Engineer: The target is a DUF924 domain-containing protein from Shewanella.

Target sequence: MEQFLQQWFHHYEKGEGVEAKELSQETLSHWQQLLGGAKSGELEHWQKNPPGRLALILLMGPVAHLLEDEAALALQLKARDLCVSGVDRGFDTQLEPLQRRCFYDPLFYSSKSEDRALLVRLLEGMQSHMATTARPAWSHWYQQASLAN

Starting minibinder sequence: MARLIAAAIEAYERLVSLIDDPENQEAAEEALERFQELAERIKRLALAILAESGGHLSPRTRIDFIYARSIERNAERLARRLARLRRRRRRRR

The predicted pose of the binder on its target:
Amino acid sequence: MEQFLQQWFHHYEKGEGVEAKELSQETLSHWQQLLGGAKSGELEHWQKNPPGRLALILLMGPVAHLLEDEAALALQLKARDLCVSGVDRGFDTQLEPLQRRCFYDPLFYSSKSEDRALLVRLLEGMQSHMATTARPAWSHWYQQASLAN
Amino acid sequence: MARLIAAAIEAYERLVSLIDDPENQEAAEEALERFQELAERIKRLALAILAESGGHLSPRTRIDFIYARSIERNAERLARRLARLRRRRRRRR
Repeated sequence: MEQFLQQWFHHYEKGEGVEAKELSQETLSHWQQLLGGAKSGELEHWQKNPPGRLALILLMGPVAHLLEDEAALALQLKARDLCVSGVDRGFDTQLEPLQRRCFYDPLFYSSKSEDRALLVRLLEGMQSHMATTARPAWSHWYQQASLAN
Repeated sequence: MARLIAAAIEAYERLVSLIDDPENQEAAEEALERFQELAERIKRLALAILAESGGHLSPRTRIDFIYARSIERNAERLARRLARLRRRRRRRR
């Protein structure tokens, strides 16, 4: 899982590699294999720690959509469940702020009122721990979450 | 963008919950129409954002675009699936 997270955040931060055509063939093949393992349950044990659960959330969310998997929208529901149960176990608070923001992706894409309320509360809990240089990014995330209507 | 995507995912969930039961054919078609409407609104917004940005999308916006493309493709796929099911179900009557 560590290699996957390094690859994903490298491409995420550069603004590259979040579209399939921007990834090397080796990276695409690796992510397709990992997505297959996540779908089959082979990677179920990854959910037992914070980085592994984040990796599953990313695989079943943006990676599944990026790779145009026909099950991507159904997998999104599983990513949401991983996020919520991970929050219940305190896994999100053990991640760096950018990783933690990505851990919450399924809540940003949920129409459920309880998920939106949870997201606002979680972002408020992050505020006291944000470095000054990260405050503009946090403010943007909070504004997006608070505009539920 | 994310709000429209969330709404589309909700419409997808409803459609999938209905699509395989013949007694839900009319409700499934209504859910599909909602999903298709949302997919079109997302596509128009994505094109507007792209035009305004000059092609310089933040990493977060690029992820929204990944979702937008996936929703568009799934709306087409599910429309074809529901049309096939409707024809099959009419033959049983």

Analyst: Every structure and binding effect here is a computed prediction, not a laboratory measurement.

Engineer: The first step is I9D, in the binder's helix 1, where isoleucine grazes the target's L73, Q76 and Y109. Does it make a stronger partner than the template, our best design so far?

Analyst: No, a far weaker one is predicted. The binder has no reliable placement, so there are no new contacts to interpret. A charge may be poorly tolerated beside leucine and tyrosine.

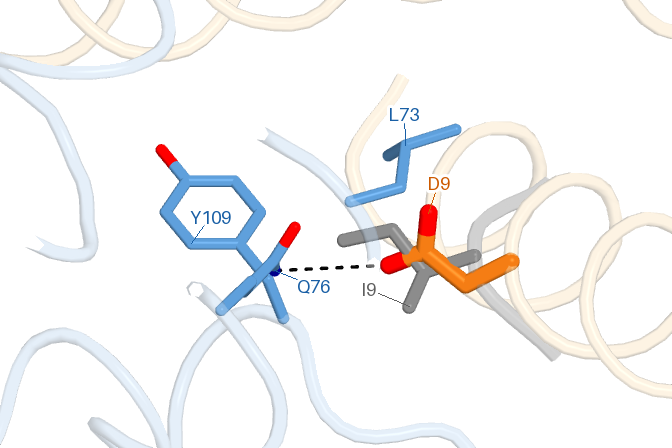
I9D near target L73, Q76 and Y109, with the old side chain gray, the new one orange and target residues blue. The close-ups each come from a single predicted structure, whose polar contacts are dashed; some don't hold up in repeat predictions, and the text doesn't count them.

Engineer: Binder A6, in helix 1, rests against target Y109 and S110, and its backbone hydrogen-bonds to S111. Is it true that A6Q binds more poorly?

Analyst: Yes, predicted binding is much poorer. Glutamine touches target Y109 and R116 and hydrogen-bonds to the F108 backbone, but binder A2 loses Y109. The longer side chain probably disturbs the helix's close fit.

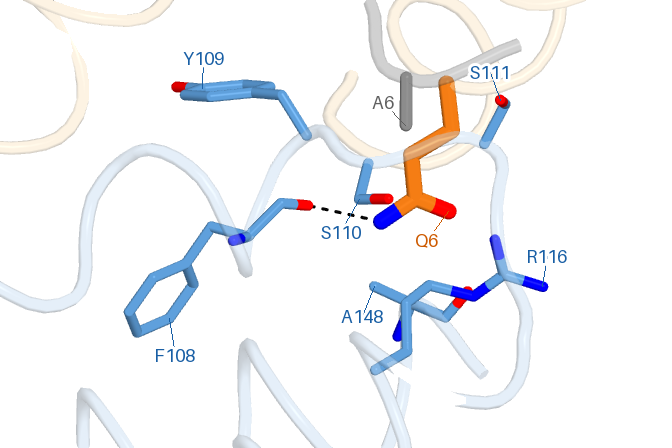
A6Q with target F108, Y109, S110, S111 and R116.

Engineer: Binder E13, further along helix 1, lies against target L77. Which way does E13R shift affinity?

Analyst: Neither way; expected affinity is about the same, so E13 stays. Arginine sits near the target's positive K112 but still touches L77, which may be all this position supplies in this template.

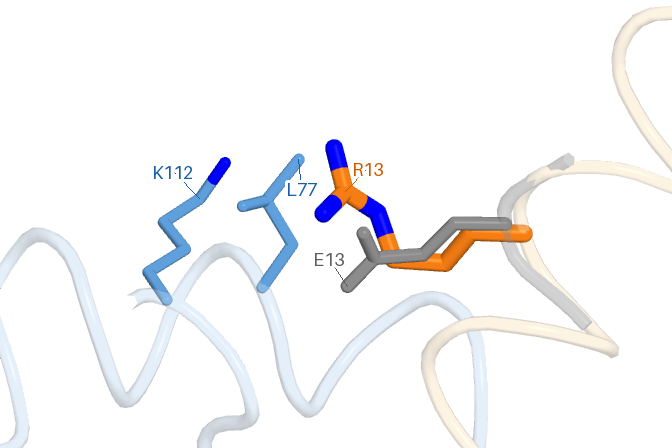
E13R with target L77 and K112.

Engineer: E10G removes a helix 1 side chain that leans on target S111. Does the target gain a stronger partner?

Analyst: Yes, a stronger one is predicted, and E10G enters the template. Glycine only brushes S111, and binder A6 loses its bond to that residue. However, binder Y12 gains target A74 and L77, and binder E13 forms a salt bridge with target K112. Removing the side chain may let the helix settle better, despite glycine's usual cost to helices.

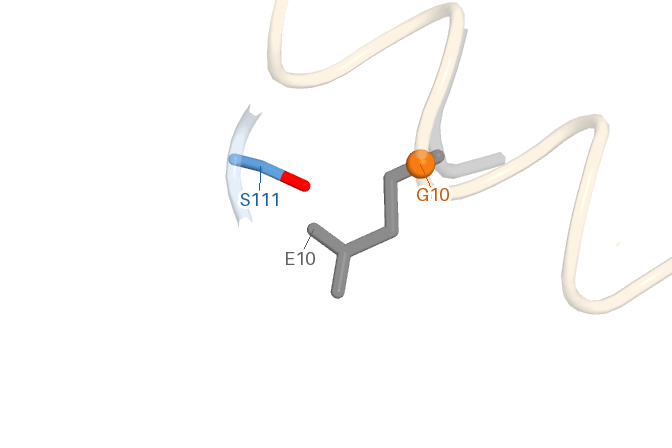
E10G with target S111.

Engineer: Binder R77, in helix 3, touches target E70 and hydrogen-bonds to its backbone. Does R77H weaken binding?

Analyst: No, modelled binding is comparable, and R77 stays. Histidine makes no lasting contact with the target, suggesting that the arginine's contacts contribute little.

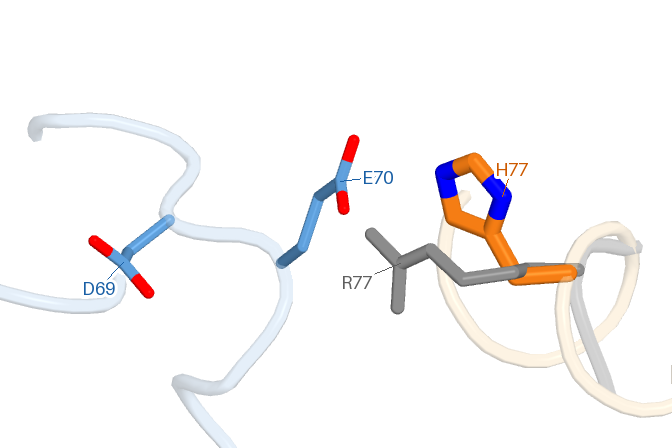
R77H with target D69 and E70.

Engineer: Binder I9 now rests on target Q76. In which direction does I9Y move affinity?

Analyst: Downward, in the prediction. Tyrosine touches target L73 and Q76 and hydrogen-bonds to H65, while binder S70 loses its own bond to H65. The large ring seems to intrude on an existing pairing.

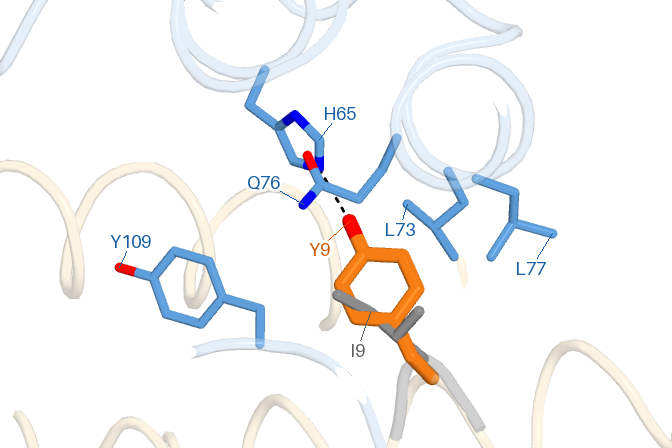
I9Y with target H65, L73, Q76, L77 and Y109.

Engineer: Binder E13 now both touches target L77 and pairs with K112. Does the substitution E13Q make a stronger partner?

Analyst: No, a weaker one is expected. Neutral glutamine loses the salt bridge and hardly reaches L77. Binder Y12 also leaves target A74 and L77, and binder F35, in helix 2, leaves target L73. The charge pair, absent from the template when E13R was tried, may now steady this patch.

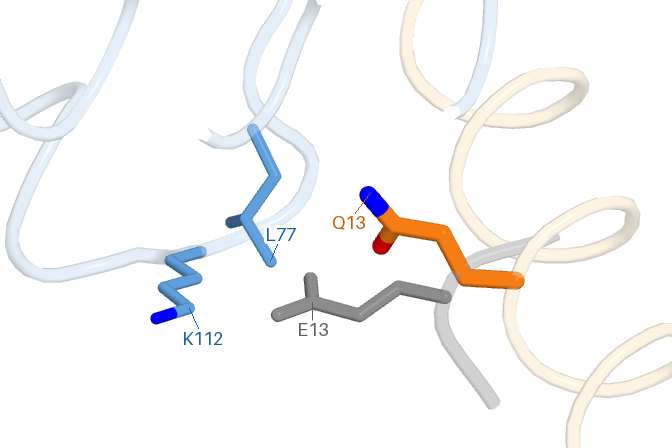
E13Q with target L77 and K112.

Engineer: A6E replaces the binder alanine lying against target Y109 and S110. Is it a poorer binder than the template?

Analyst: Yes, far poorer by prediction, with no dependable bound arrangement. As with glutamine, size is the likely problem, and burying a charge could add to it.

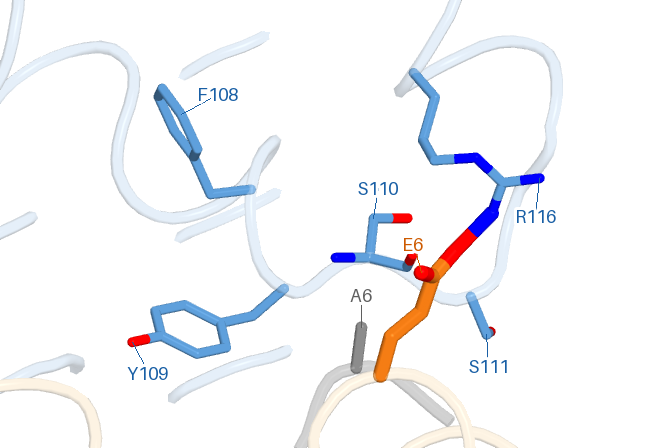
A6E with target F108, Y109, S110, S111 and R116.

Engineer: Binder R60, in helix 3, forms a salt bridge with target D105, hydrogen-bonds to Y109 and lies against the like-charged R101. Where does R60P take affinity?

Analyst: Downward; computed affinity drops. Proline touches target H140 instead. New hydrogen bonds link binder R62 to the target's Y12 backbone and binder D64 to target Q144, but binder Y12 loses target A74 and L77. The gains probably cannot replace that packing and arginine's polar contacts.

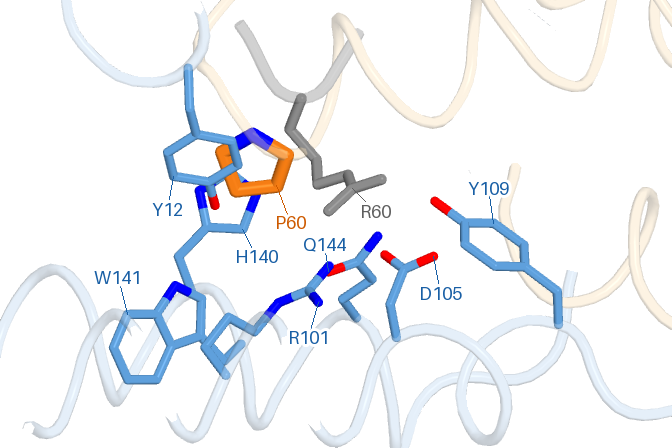
R60P with target R101, D105, Y109, H140 and Q144.

Engineer: A6M puts methionine where the binder's alanine meets target Y109 and S110. Is that a stronger partner?

Analyst: No, the model gives a much weaker one. Methionine reaches target Y109, R116 and A148, but binder A2 again loses Y109. Polar, charged and hydrophobic replacements all fare badly, which points to a lack of room.

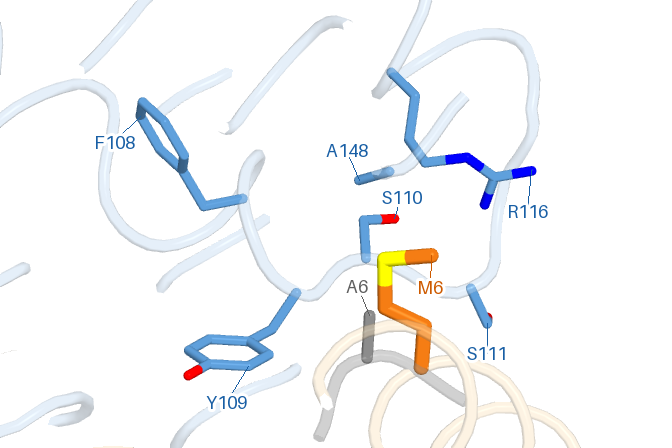
A6M with target Y109, S110, R116 and A148.

Engineer: E13I replaces the binder glutamate that contacts target L77 and K112. Does this variant bind more poorly?

Analyst: Yes, the predicted loss is large. Isoleucine keeps L77 but cannot pair with K112, and binder Y12 and F35 lose target L77 and L73, respectively. Hydrophobic contact apparently cannot stand in for the salt bridge.

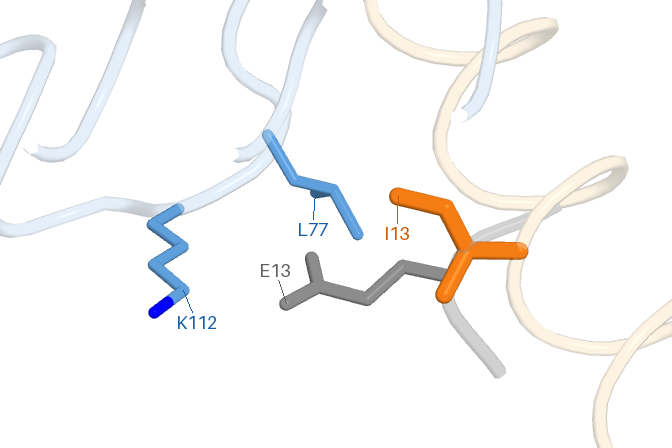
E13I with target L77 and K112.

Engineer: Binder S70, in helix 3, sits against target H65 and hydrogen-bonds to it. Which way does S70Q shift affinity?

Analyst: Downward; expected affinity falls. Glutamine touches target H65, E68 and A72, but the hydrogen bond is gone, and binder I9 and F35 lose target Q76 and L73, respectively. Serine's short reach seems to suit this histidine.

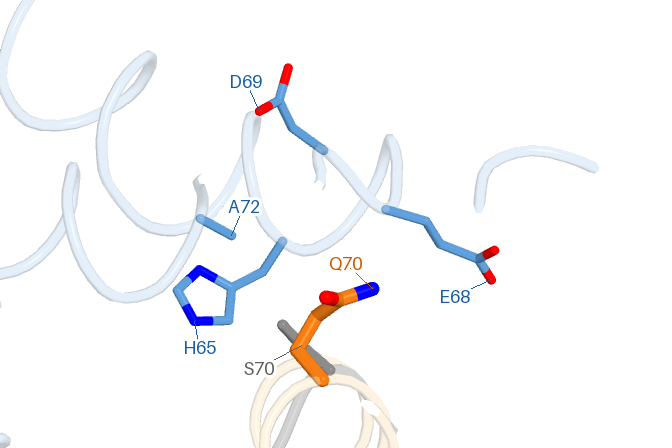
S70Q with target H65, E68, D69 and A72.

Engineer: One turn along, binder R73 forms a salt bridge with target E68. Does R73N offer a stronger partner?

Analyst: No, an equivalent one is predicted, so R73 stays. Asparagine only skims E68, and binder R60 loses its bond to target Y109. This salt bridge appears dispensable, perhaps because water competes for the charges.

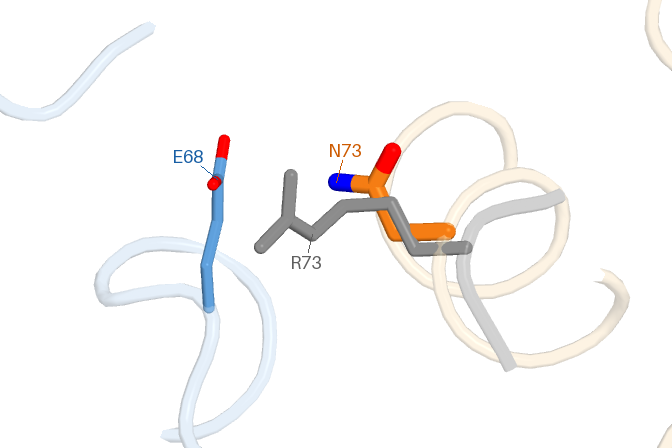
R73N with target E68.

Engineer: With E13L, leucine takes the binder glutamate's place beside target L77 and K112. Is binding poorer?

Analyst: Yes, modelled binding is poorer. Leucine keeps L77 without the salt bridge, and binder Y12 and F35 lose the same contacts as with isoleucine. The drop is smaller, possibly because leucine suits a helix better than a side chain branched next to the backbone.

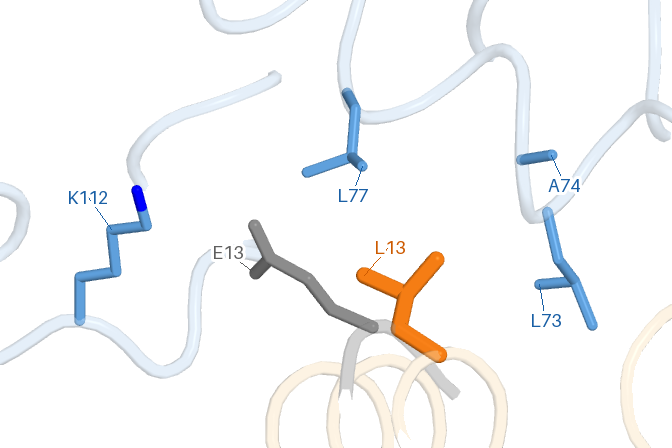
E13L with target L73, A74, L77 and K112.

Engineer: Binder R62, in helix 3, hydrogen-bonds to the backbone of target G15 and touches V18. How does R62Y move affinity?

Analyst: In neither direction, by prediction, so it is not adopted. Tyrosine spreads over target W8, H11, Y12 and G15 through V18, bonding to the G17 backbone. Meanwhile binder I9 loses target Q76, and binder Y12 loses target A74 and L77. The gains and losses may cancel.

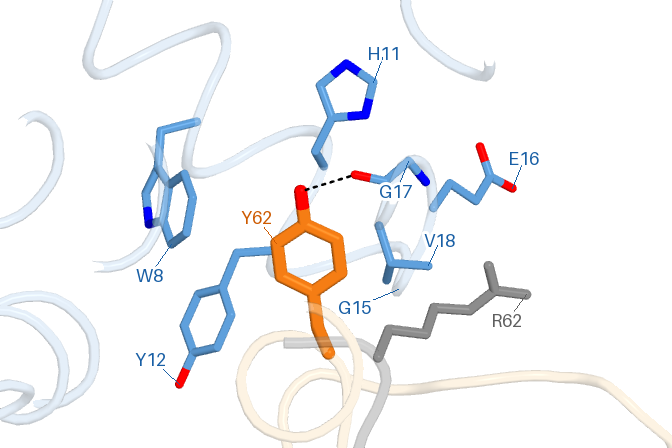
R62Y with target W8, H11, Y12 and G15 through V18.

Engineer: R62K changes that same arginine beside target G15 and V18. Does this step yield a stronger partner?

Analyst: No, computed binding is equivalent, and R62 stays. Lysine keeps the backbone bond and touches both residues, so it probably does the same job.

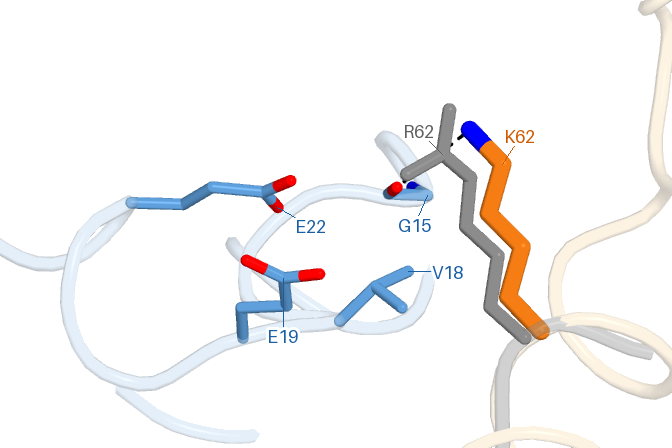
R62K with target G15, V18, E19 and E22.

Engineer: Binder N74, in helix 3, lies against target L73. Is it true that N74Q binds more poorly than the template?

Analyst: No, it is predicted to bind more strongly, and N74Q joins the template. Glutamine keeps L73 and hydrogen-bonds to the backbone of target D69 and E70, though binder R60 loses its bond to target Y109. The extra methylene likely brings the amide within reach of that loop.

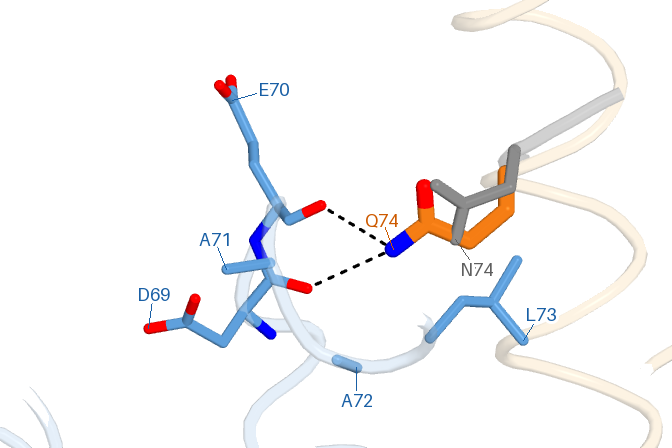
N74Q with target D69, E70, A71, A72 and L73.

Engineer: Binder R69, also in helix 3, forms salt bridges with target E19 and E68. Which way does R69K shift affinity?

Analyst: Neither way; predicted affinity is about unchanged, and R69 stays. Lysine pairs with E19 alone, again suggesting that a single bridge to E68 adds little.

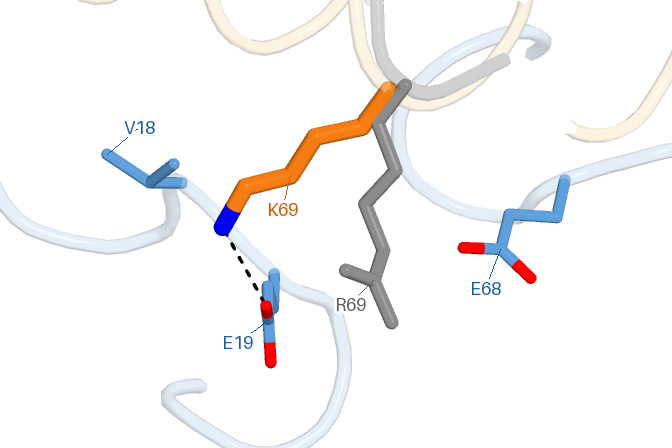
R69K with target V18, E19 and E68.

Engineer: Which design is best overall?

Analyst: The one carrying E10G and N74Q. Its predicted binding is far better than the starting design's, and its interface is modelled with confidence.

Final sequence: MARLIAAAIGAYERLVSLIDDPENQEAAEEALERFQELAERIKRLALAILAESGGHLSPRTRIDFIYARSIERQAERLARRLARLRRRRRRRR

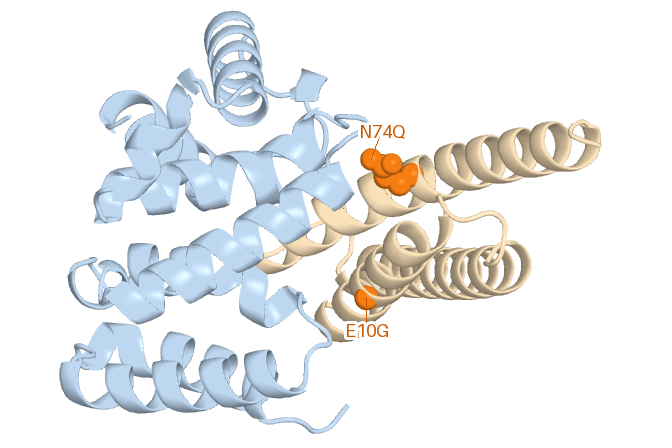
The final complex, with the target pale blue, the binder pale orange and the substitutions E10G and N74Q as orange spheres.

Engineer: What does this target want from a binder?

Analyst: On binder helix 1, the predictions favor a close fit: a small alanine at 6 against target Y109 and S110, isoleucine at 9 by target Q76, and glycine over glutamate at 10. With that glycine present, they favor glutamate at 13 to pair with target K112, alongside binder Y12 and F35 on the target's L73, A74 and L77 patch.

On binder helix 3, they favor polar side chains of suitable reach: arginine over proline at 60 for target D105, serine at 70 for target H65, and glutamine at 74 for the target's D69 and E70 backbone. Binder I63, I66 and Y67 cover the target surface around W8, Y12, H65 and L66, though no substitution tests their importance. Binder positions 62, 69, 73 and 77 tolerate the changes tried.

The predictions disfavor larger side chains at binder position 6, aspartate or tyrosine at 9, giving up the salt bridge at 13, and glutamine at 70. Added contacts alone are a poor guide, since they often cost packing elsewhere.